A leucine near the end of a helix marked this site on dephospho-CoA kinase from Mycoplasmopsis synoviae. A 75-residue minibinder was modelled against it and against a neighbouring patch built around a phenylalanine. All structures and binding outcomes here were computed, and none was measured.

Target sequence: MIAVVGKVCSGKTTFLKKLEQEGKKVFIADEFVKSLYENKDFCQKMQKLINFDLLTKNKLDKFKIKKLFSENKDLFEEFEKQVHLEVFKYLSENKFDFAEIPALNSKHANFCSLISKIYVHKVDENTRIKFCKKRNVDSEALKILDALNSYNWTDLKNYNGILVVDKL

Starting binder: HLSPEDQARRRELERQADAAKNTIKWKIAEYEGLFNSPDSKDDSPETRRKKREMMEDIKRLFREWQRLIREIEAM

Structure prediction before any mutation:
Amino acid sequence: MIAVVGKVCSGKTTFLKKLEQEGKKVFIADEFVKSLYENKDFCQKMQKLINFDLLTKNKLDKFKIKKLFSENKDLFEEFEKQVHLEVFKYLSENKFDFAEIPALNSKHANFCSLISKIYVHKVDENTRIKFCKKRNVDSEALKILDALNSYNWTDLKNYNGILVVDKL
Amino acid sequence: HLSPEDQARRRELERQADAAKNTIKWKIAEYEGLFNSPDSKDDSPETRRKKREMMEDIKRLFREWQRLIREIEAM
């Protein structure tokens, strides 16, 4: 499976949706995690495992998860672990051509073991700025998010033994 | 190259840096929700002040994250 990476506002999701329309099997972690937050069995499991109020109308509530993060780092780490393990299980049990995975460097799940190649999706900086303006992404926030990125994908040829390419 | 004591310190600094990074990401999401939500058409002085205060908190945490990274890199 090919992991698709890129900067904020690089158009990764649009690119992945186009591949899906062309008949490729595509995994988008944000969409899967959103569905987990509404999955009855997962939500009940999380409420039993995490001694913290997490649910609204029997679904995981983003505001309560954010409160958990601010109030209890150890319980939030357990929450994050369970989400990563569920994503890893789903990717292991299903065959995908392309995947957008938010945490290739997860300490909870070895996503790199499922990846044969990393594709860096790029757009020119002027186009990226235009995409960010359409999303109303604050420019100061964007600079901070870019700096928090642990990897400069643009210049890498290899990541953890996985080939990094800028063309498919 | 690192002693066991220095290895333990590095792991602690990395844990703190990871925690700071996650805090910054969540605070940016909150900032974007307040500023870029469909309901954030208000450009009042109070709304602008609130946005500035949130961004200053984010920048403070970002400077702490940078400090932690520099300390890790110096080891």
């Amino acid at each position: 499976m090919i992991a698709v990476v890129g900067k904020v506002c690089s158009g990764k999701t649009t690119f992945l949706k186009k591949l899906e329309q062309e008949g490729k099997k595509v995994f988008i972690a944000d969409e899967f995690v959103k569905s987990l937050y509404e999955n009855k069995d997962f939500c009940q499991k999380m409420q039993k495992l995490i001694n913290f109020d997490l649910l609204t109308k029997n679904k995981l509530d983003k505001f309560k998860i954010k409160k958990l993060f601010s109030e209890n780092k150890d319980l939030f780490e357990e929450f994050e672990k369970q989400v990563h393990l569920e994503v890893f299980k789903y990717l292991s049990e299903n065959k995908f051509d392309f995947a957008e995975i938010p945490a290739l460097n997860s300490k909870h799940a070895n996503f790199c073991s499922l990846i044969s190649k990393i594709y860096v999706h790029k757009v020119d900086e002027n186009t990226r700025i235009k995409f960010c303006k359409k999303r109303n992404v604050d420019s100061e926030a964007l600079k901070i998010l870019d700096a928090l990125n642990s990897y400069n994908w643009t210049d890498l040829k290899n990541y953890n033994g996985i080939l990094v390419v800028d063309k498919l | 190259h690192l002693s066991p004591e220095d290895q333990a310190r590095r792991r602690e600094l990395e844990r703190q840096a990871d925690a700071a990074k996650n805090t910054i990401k969540w605070k940016i999401a909150e900032y974007e929700g307040l500023f870029n939500s469909p309901d954030s058409k208000d450009d009042s002085p109070e709304t602008r002040r609130k946005k500035r205060e949130m961004m200053e908190d984010i920048k403070r945490l970002f400077r702490e994250w940078q400090r932690l990274i520099r300390e890790i890199e110096a080891m």

The binder's first helix lay across both landmarks, the target's Leu148 and Phe69, and reached the target loop bearing Asn136 and Asp138. Its second helix followed the target from Glu140 to Leu148. Each candidate carried binder mutations and was compared with the working design, the best up to that point.

## Candidate 1: E32D

E32D shortened a first-helix glutamate that hydrogen-bonded to the backbone of the target's Asp138. The variant's predicted grip loosened greatly, and it was dropped. No reliable pose emerged. Aspartate may have held its negative charge awkwardly near the acidic Asp138, without the reach to make the bond.

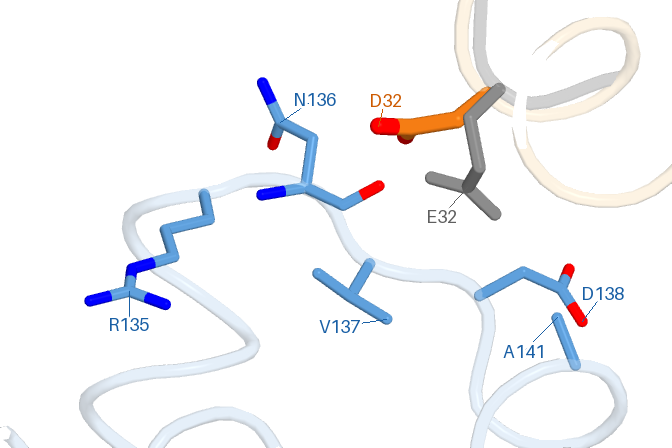
E32D overlaid near the target's Asn136 and Asp138, with the old side chain gray, the new one orange and target residues blue. Only one of the repeated predictions is pictured each time, with dashes for its possible hydrogen bonds; the discussion ignores those that don't recur across predictions.

## Candidate 2: F35Y

F35Y added a hydroxyl to a first-helix ring that only grazed the target's Asn136. The best guess from the model was unchanged binding, so Phe35 stayed. The tyrosine made no lasting contact, suggesting a position at the margin of the interface.

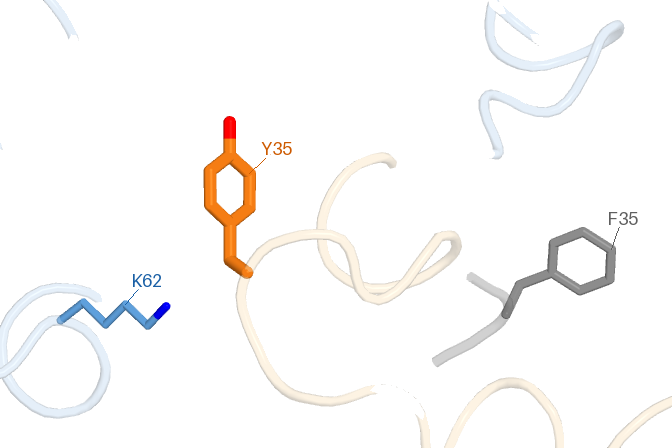
F35Y in an overlay, with the target's Lys62.

## Candidate 3: K21V, I24M, E32H

Three first-helix residues changed through K21V, I24M and E32H. Lys21 and Ile24 had rested on the target's Leu148, with Lys21 also bonding to its backbone, while Glu32 had bonded to the backbone of Asp138. Together the mutations lowered predicted affinity sharply and were discarded. The complex could not be placed with confidence. Disturbing two separate attachment points may have been too much, though no single mutation could be blamed.

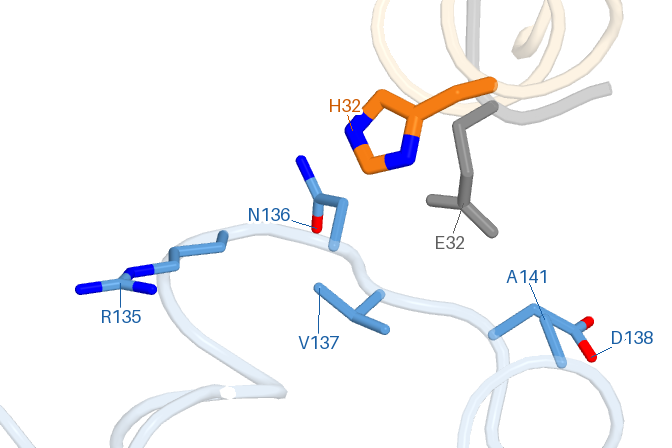
E32H overlaid on the target's Arg135 to Asp138 and Ala141.

## Candidate 4: N22T

N22T replaced a first-helix asparagine lying against the target's Phe69. With this mutation, binding was predicted to be better, and the candidate became the working design. Thr22 met the same ring. Its methyl group plausibly suited the aromatic surface better than a polar amide had.

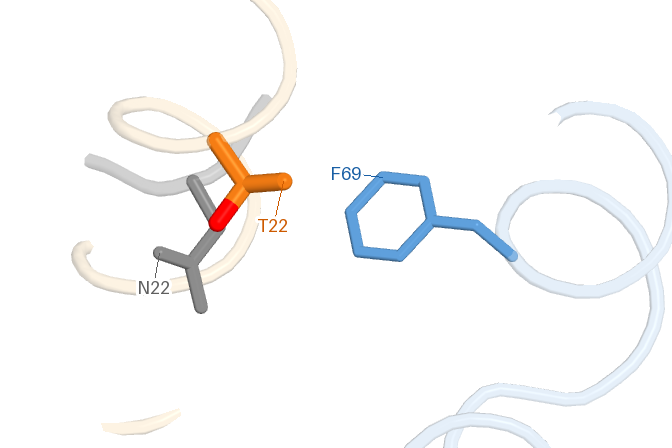
N22T beside the target's Phe69.

## Candidate 5: K21F

K21F put an aromatic ring in place of the lysine that lay along the target's Leu148 and bonded to its backbone. The modelled grip loosened, and Lys21 was retained. Phe21 touched Leu148 and Ser150 in an altered pose, but had no side-chain donor for the hydrogen bond. Nonpolar contact apparently could not replace that directional link.

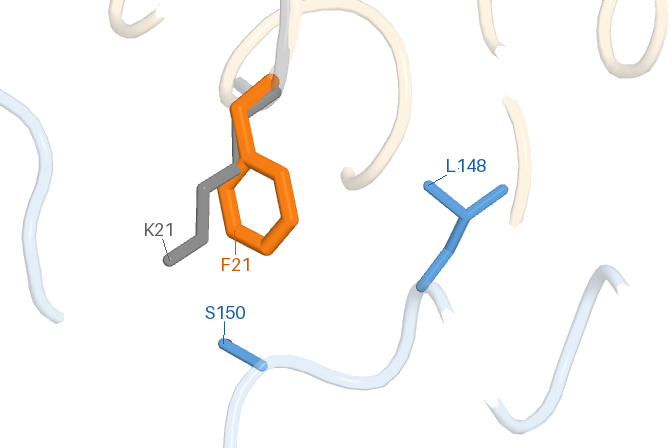
K21F in an overlay, with the target's Leu148 and Ser150.

## Candidate 6: E32G

E32G removed the side chain of Glu32, which in the working design merely brushed the target's Val137, Asp138 and Ala141. The calculation pointed to stronger binding, and the mutation was adopted.

Gly32 skimmed Asn136. Elsewhere the binder's Ala19 gained contact with Phe69, while its Asn36 lost a bond to the Asn136 backbone. Removing a poorly engaged negative charge near Asp138 may have helped, which would also fit the result with aspartate, where the charge remained.

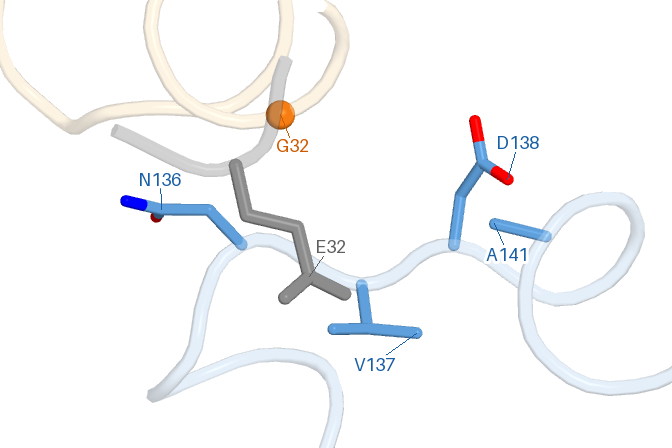
E32G beside the target's Asn136, Val137, Asp138 and Ala141.

## Candidate 7: K21M, S37T, F62Y

K21M replaced the lysine bonded to the target's Leu148, S37T altered a loop serine that grazed Asn136, and F62Y changed a second-helix ring covering Ile144, Ala147 and Leu148. Predicted affinity fell steeply, and the set was rejected.

In a different pose, Met21 scarcely reached Leu148, Thr37 had no consistent partner, and Tyr62 kept only Leu148. The missing lysine bond, a hydroxyl on a nonpolar patch, or both could have been responsible.

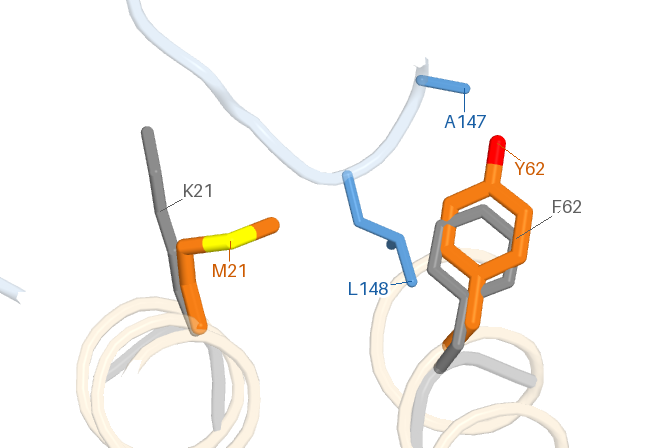
F62Y and K21M in an overlay, with the target's Ala147 and Leu148.

## Candidate 8: A19L, T23N, F62L

A19L enlarged a first-helix alanine touching the target's Phe69 and Lys73, and T23N replaced a threonine at the edge of Phe69. F62L exchanged the ring over Ile144, Ala147 and Leu148 for a branched chain. Binding was expected to be better with these mutations, and all were carried forward.

Both leucines kept their predecessors' partners, and Asn23 settled against Phe69. The binder's Arg15, Thr22 and Ile58 gained contact with Glu77, Phe76 and Ile144 respectively, although its Ile28 left Ala141. Both helices seemed to seat more closely, but the credit belonged to the group.

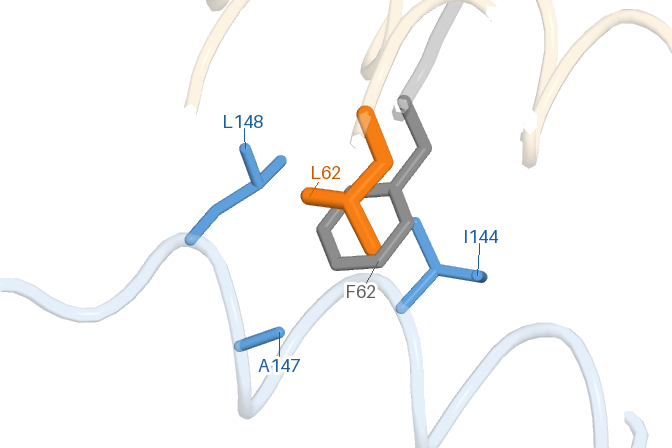
F62L against the target's Ile144, Ala147 and Leu148.

## Candidate 9: R15E, I24Y, I28L

R15E reversed the charge of a first-helix arginine that formed salt bridges with the target's Asp74 and Glu77. I24Y and I28L reshaped isoleucines resting, respectively, on Leu148 and on Ile144 and Leu145. The predicted grip became far looser, and the working design stood. No dependable pose was found. Repulsion from the acidic pair and crowding at Leu148 were both plausible, and could not be separated.

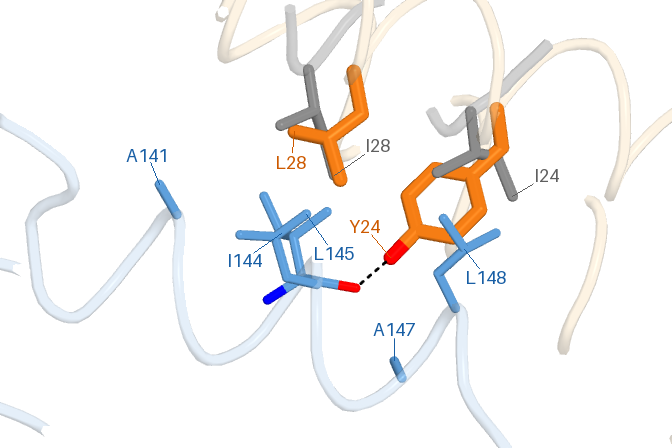
I24Y and I28L near the target's Ile144, Leu145 and Leu148.

## Candidate 10: T22W, M55H, W65Y

T22W enlarged the threonine on the target's Phe69 and Phe76. In the second helix, M55H replaced a methionine spanning Glu140, Ala141 and Ile144, and W65Y a tryptophan covering Ala147 and Leu148. The forecast was much weaker binding, so none was kept. The binder's placement was uncertain. Added bulk on one patch and reduced nonpolar cover on the other may each have contributed.

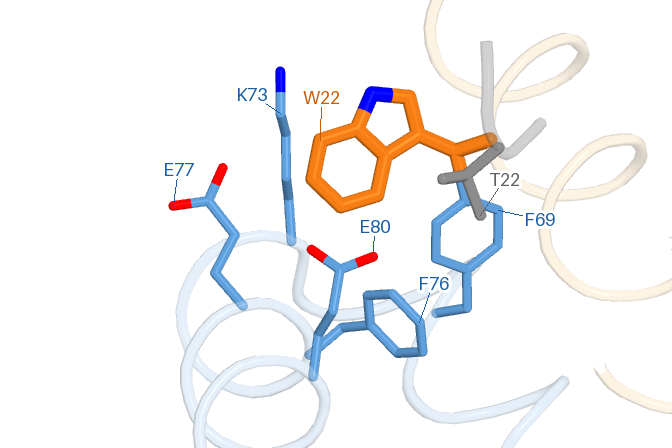
T22W among the target's Phe69, Lys73, Phe76, Glu77 and Glu80.

## Candidate 11: K51R

K51R changed a second-helix lysine that only just reached the target's Asp138. It left predicted affinity about the same and was not adopted. Arg51 formed a salt bridge with Asp138, and the binder's Asn36 regained its bond to the Asn136 backbone. These additions brought no clear benefit, perhaps because water competes well for exposed polar groups.

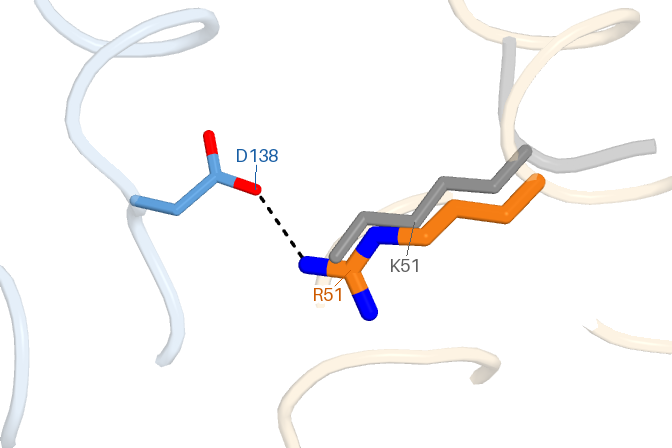
K51R beside the target's Asp138.

## Candidate 12: R15S, L19D, G32N

R15S shortened the arginine paired with the target's Asp74 and Glu77, L19D put an acid in place of the leucine on Phe69 and Lys73, and G32N added an amide where glycine skimmed Asn136. Binding was predicted to be poorer, and the candidate was set aside.

Ser15 had no stable partner, Asp19 kept only Lys73, and Asn32 lay against Asn136 and Val137. The binder's Ile28 and Tyr31 reached Ala141, while its Met55 left that residue and its Leu62 left Ile144. The lost salt bridges and nonpolar contacts probably outweighed the gains.

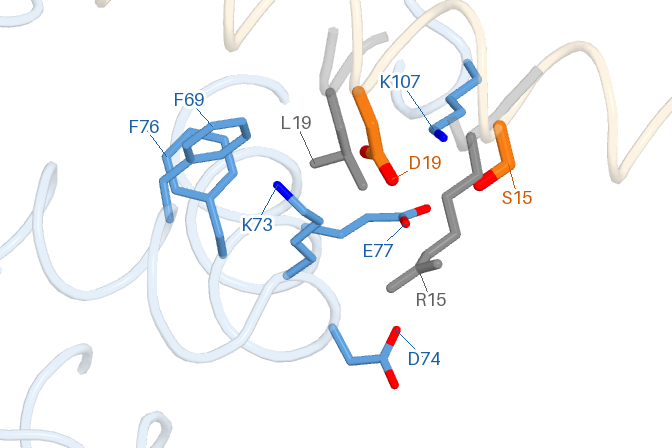
L19D and R15S near the target's Phe69, Lys73, Asp74 and Glu77.

## Candidate 13: Y31N

Y31N replaced the first-helix tyrosine that both leaned on the target's Asp138 and hydrogen-bonded to it. The computed grip loosened drastically, and Tyr31 stayed. The binder took another pose, with Asn31 only brushing the target's Asp30. Asparagine could form hydrogen bonds too, but presumably lacked the ring's reach and surface.

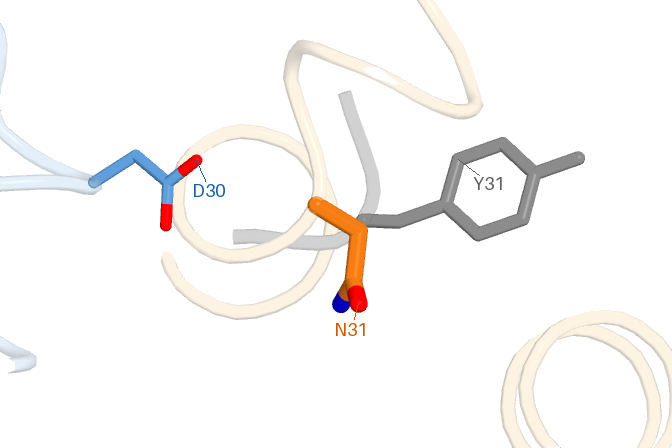
Y31N in an overlay, with the target's Asp30.

## Candidate 14: L19H

L19H introduced an imidazole where leucine met the target's Phe69 and Lys73. The estimate was essentially unchanged binding, and Leu19 remained. His19 kept both partners, although the binder's Arg15 stopped lying against Glu77 and approached the like-charged Lys107. Position 19 apparently accepted a ring as readily as a branched chain.

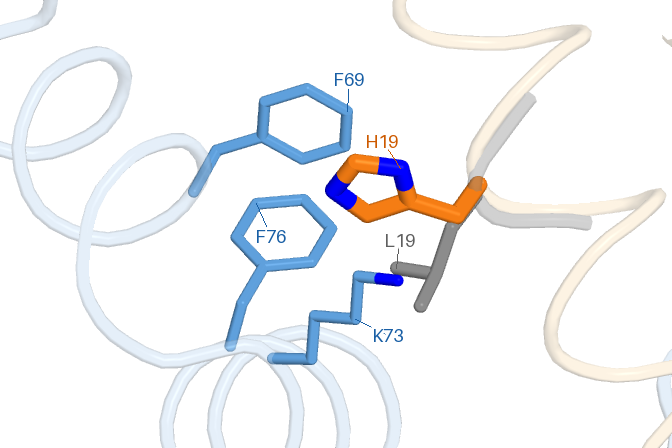
L19H beside the target's Phe69, Lys73 and Phe76.

## Candidate 15: L19A, T22K, K25M

L19A trimmed the leucine on the target's Phe69 and Lys73, T22K lengthened the threonine on Phe69 and Phe76, and K25M neutralized a first-helix lysine grazing Leu145 and Leu148. The combination lowered predicted affinity and was not kept.

Each new residue retained the old partners, and Lys22 added a salt bridge with the target's Glu80. However, the binder's Asp18 came close to that same acid, and its Arg15, Asn23 and Trp26 lost close contact with Glu77, Phe69 and Phe76 respectively. The new ion pair seemed poor compensation for a less snug first helix.

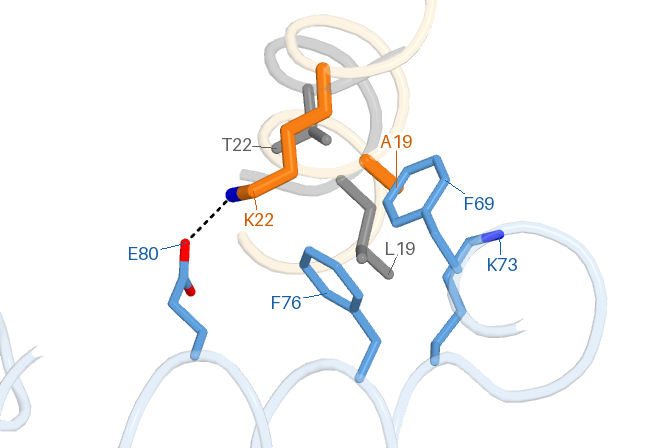
T22K and L19A near the target's Phe69, Phe76 and Glu80.

## Candidate 16: K21V, N36Q, W65F

K21V removed the lysine bonded to the target's Leu148. N36Q lengthened a first-helix asparagine that touched Asn136 and bonded to Asp138, and W65F shrank the ring over Ala147 and Leu148. Binding was expected to be far poorer, and the working design was retained.

The pose changed, with Val21 hardly meeting Leu148, Phe65 keeping only Leu148, and Gln36 moving to the target's Thr13 and Thr14, bonding to the latter. The shared loss again suggested, without isolating it, a role for Lys21.

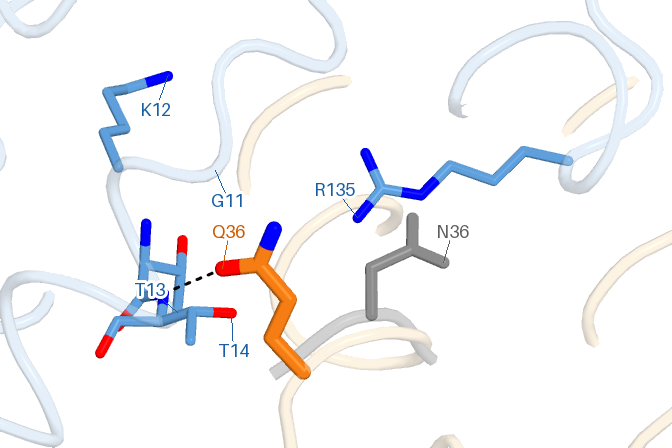
N36Q in an overlay, with the target's Thr13, Thr14 and Arg135.

## Candidate 17: K59R

K59R exchanged the second-helix lysine that formed a salt bridge with the target's Glu140. The modelled grip neither tightened nor loosened appreciably, so Lys59 stayed. Arg59 made the same bridge, suggesting that either positive group could serve.

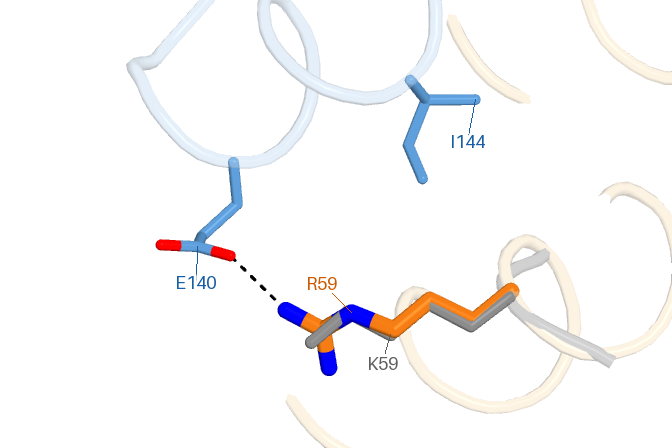
K59R beside the target's Glu140 and Ile144.

## Candidate 18: M55S

M55S shortened the second-helix methionine lying across the target's Glu140, Ala141 and Ile144. The prediction was much weaker binding, and the mutation was rejected. In a changed pose, Ser55 only grazed Asn136. A small polar side chain probably could not cover the surface that methionine had spanned.

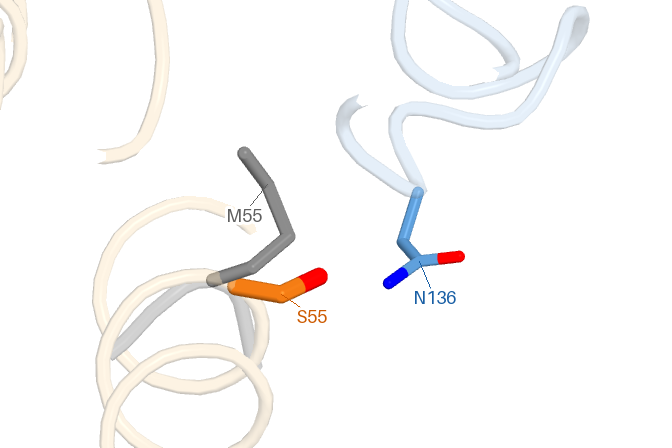
M55S in an overlay, with the target's Asn136.

## The resulting design

The best design overall was candidate 8, carrying A19L, N22T, T23N, E32G and F62L. It had a confidently modelled interface and was predicted to bind far better than the starting binder.

Final sequence: HLSPEDQARRRELERQADLAKTNIKWKIAEYGGLFNSPDSKDDSPETRRKKREMMEDIKRLLREWQRLIREIEAM

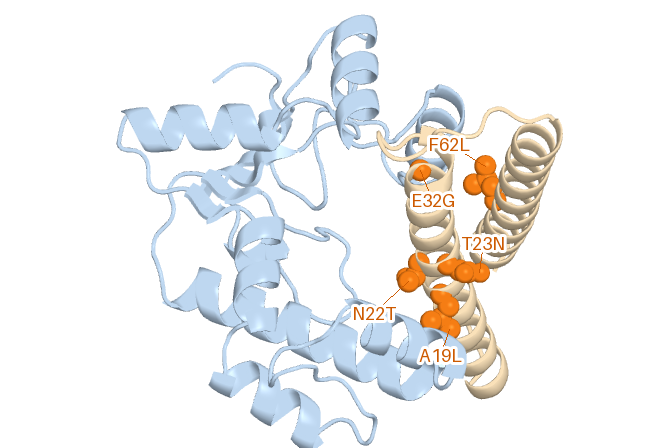
The final complex, with the target pale blue, the binder pale orange and side chains that differ from the start as orange spheres.

## What the target favored

The predictions favored close cover of two nonpolar patches. Around the target's Phe69 and Phe76 lay the binder's Leu19, Thr22, Asn23 and Trp26, with threonine preferred to asparagine at 22 and histidine tolerated at 19. Along the target's Ala141 to Leu148 lay the binder's Ile24, Ile28, Met55, Ile58, Leu62 and Trp65. Of these, only Met55 was tested alone, and its long nonpolar chain was strongly favored over serine.

Among polar contacts, the models favored a long hydrogen-bond donor at binder position 21 for the target's Leu148 backbone, and tyrosine at 31 for Asp138. Positive residues at 15 and 59 matched the target's Asp74, Glu77 and Glu140, though Arg15 was only ever changed alongside other residues. Glycine was favored at 32.

The predictions argued against aspartate at 32, nonpolar replacements for Lys21, and small polar residues at 31 or 55. Extra salt bridges offered no clear predicted gain, and were no substitute for keeping both patches covered.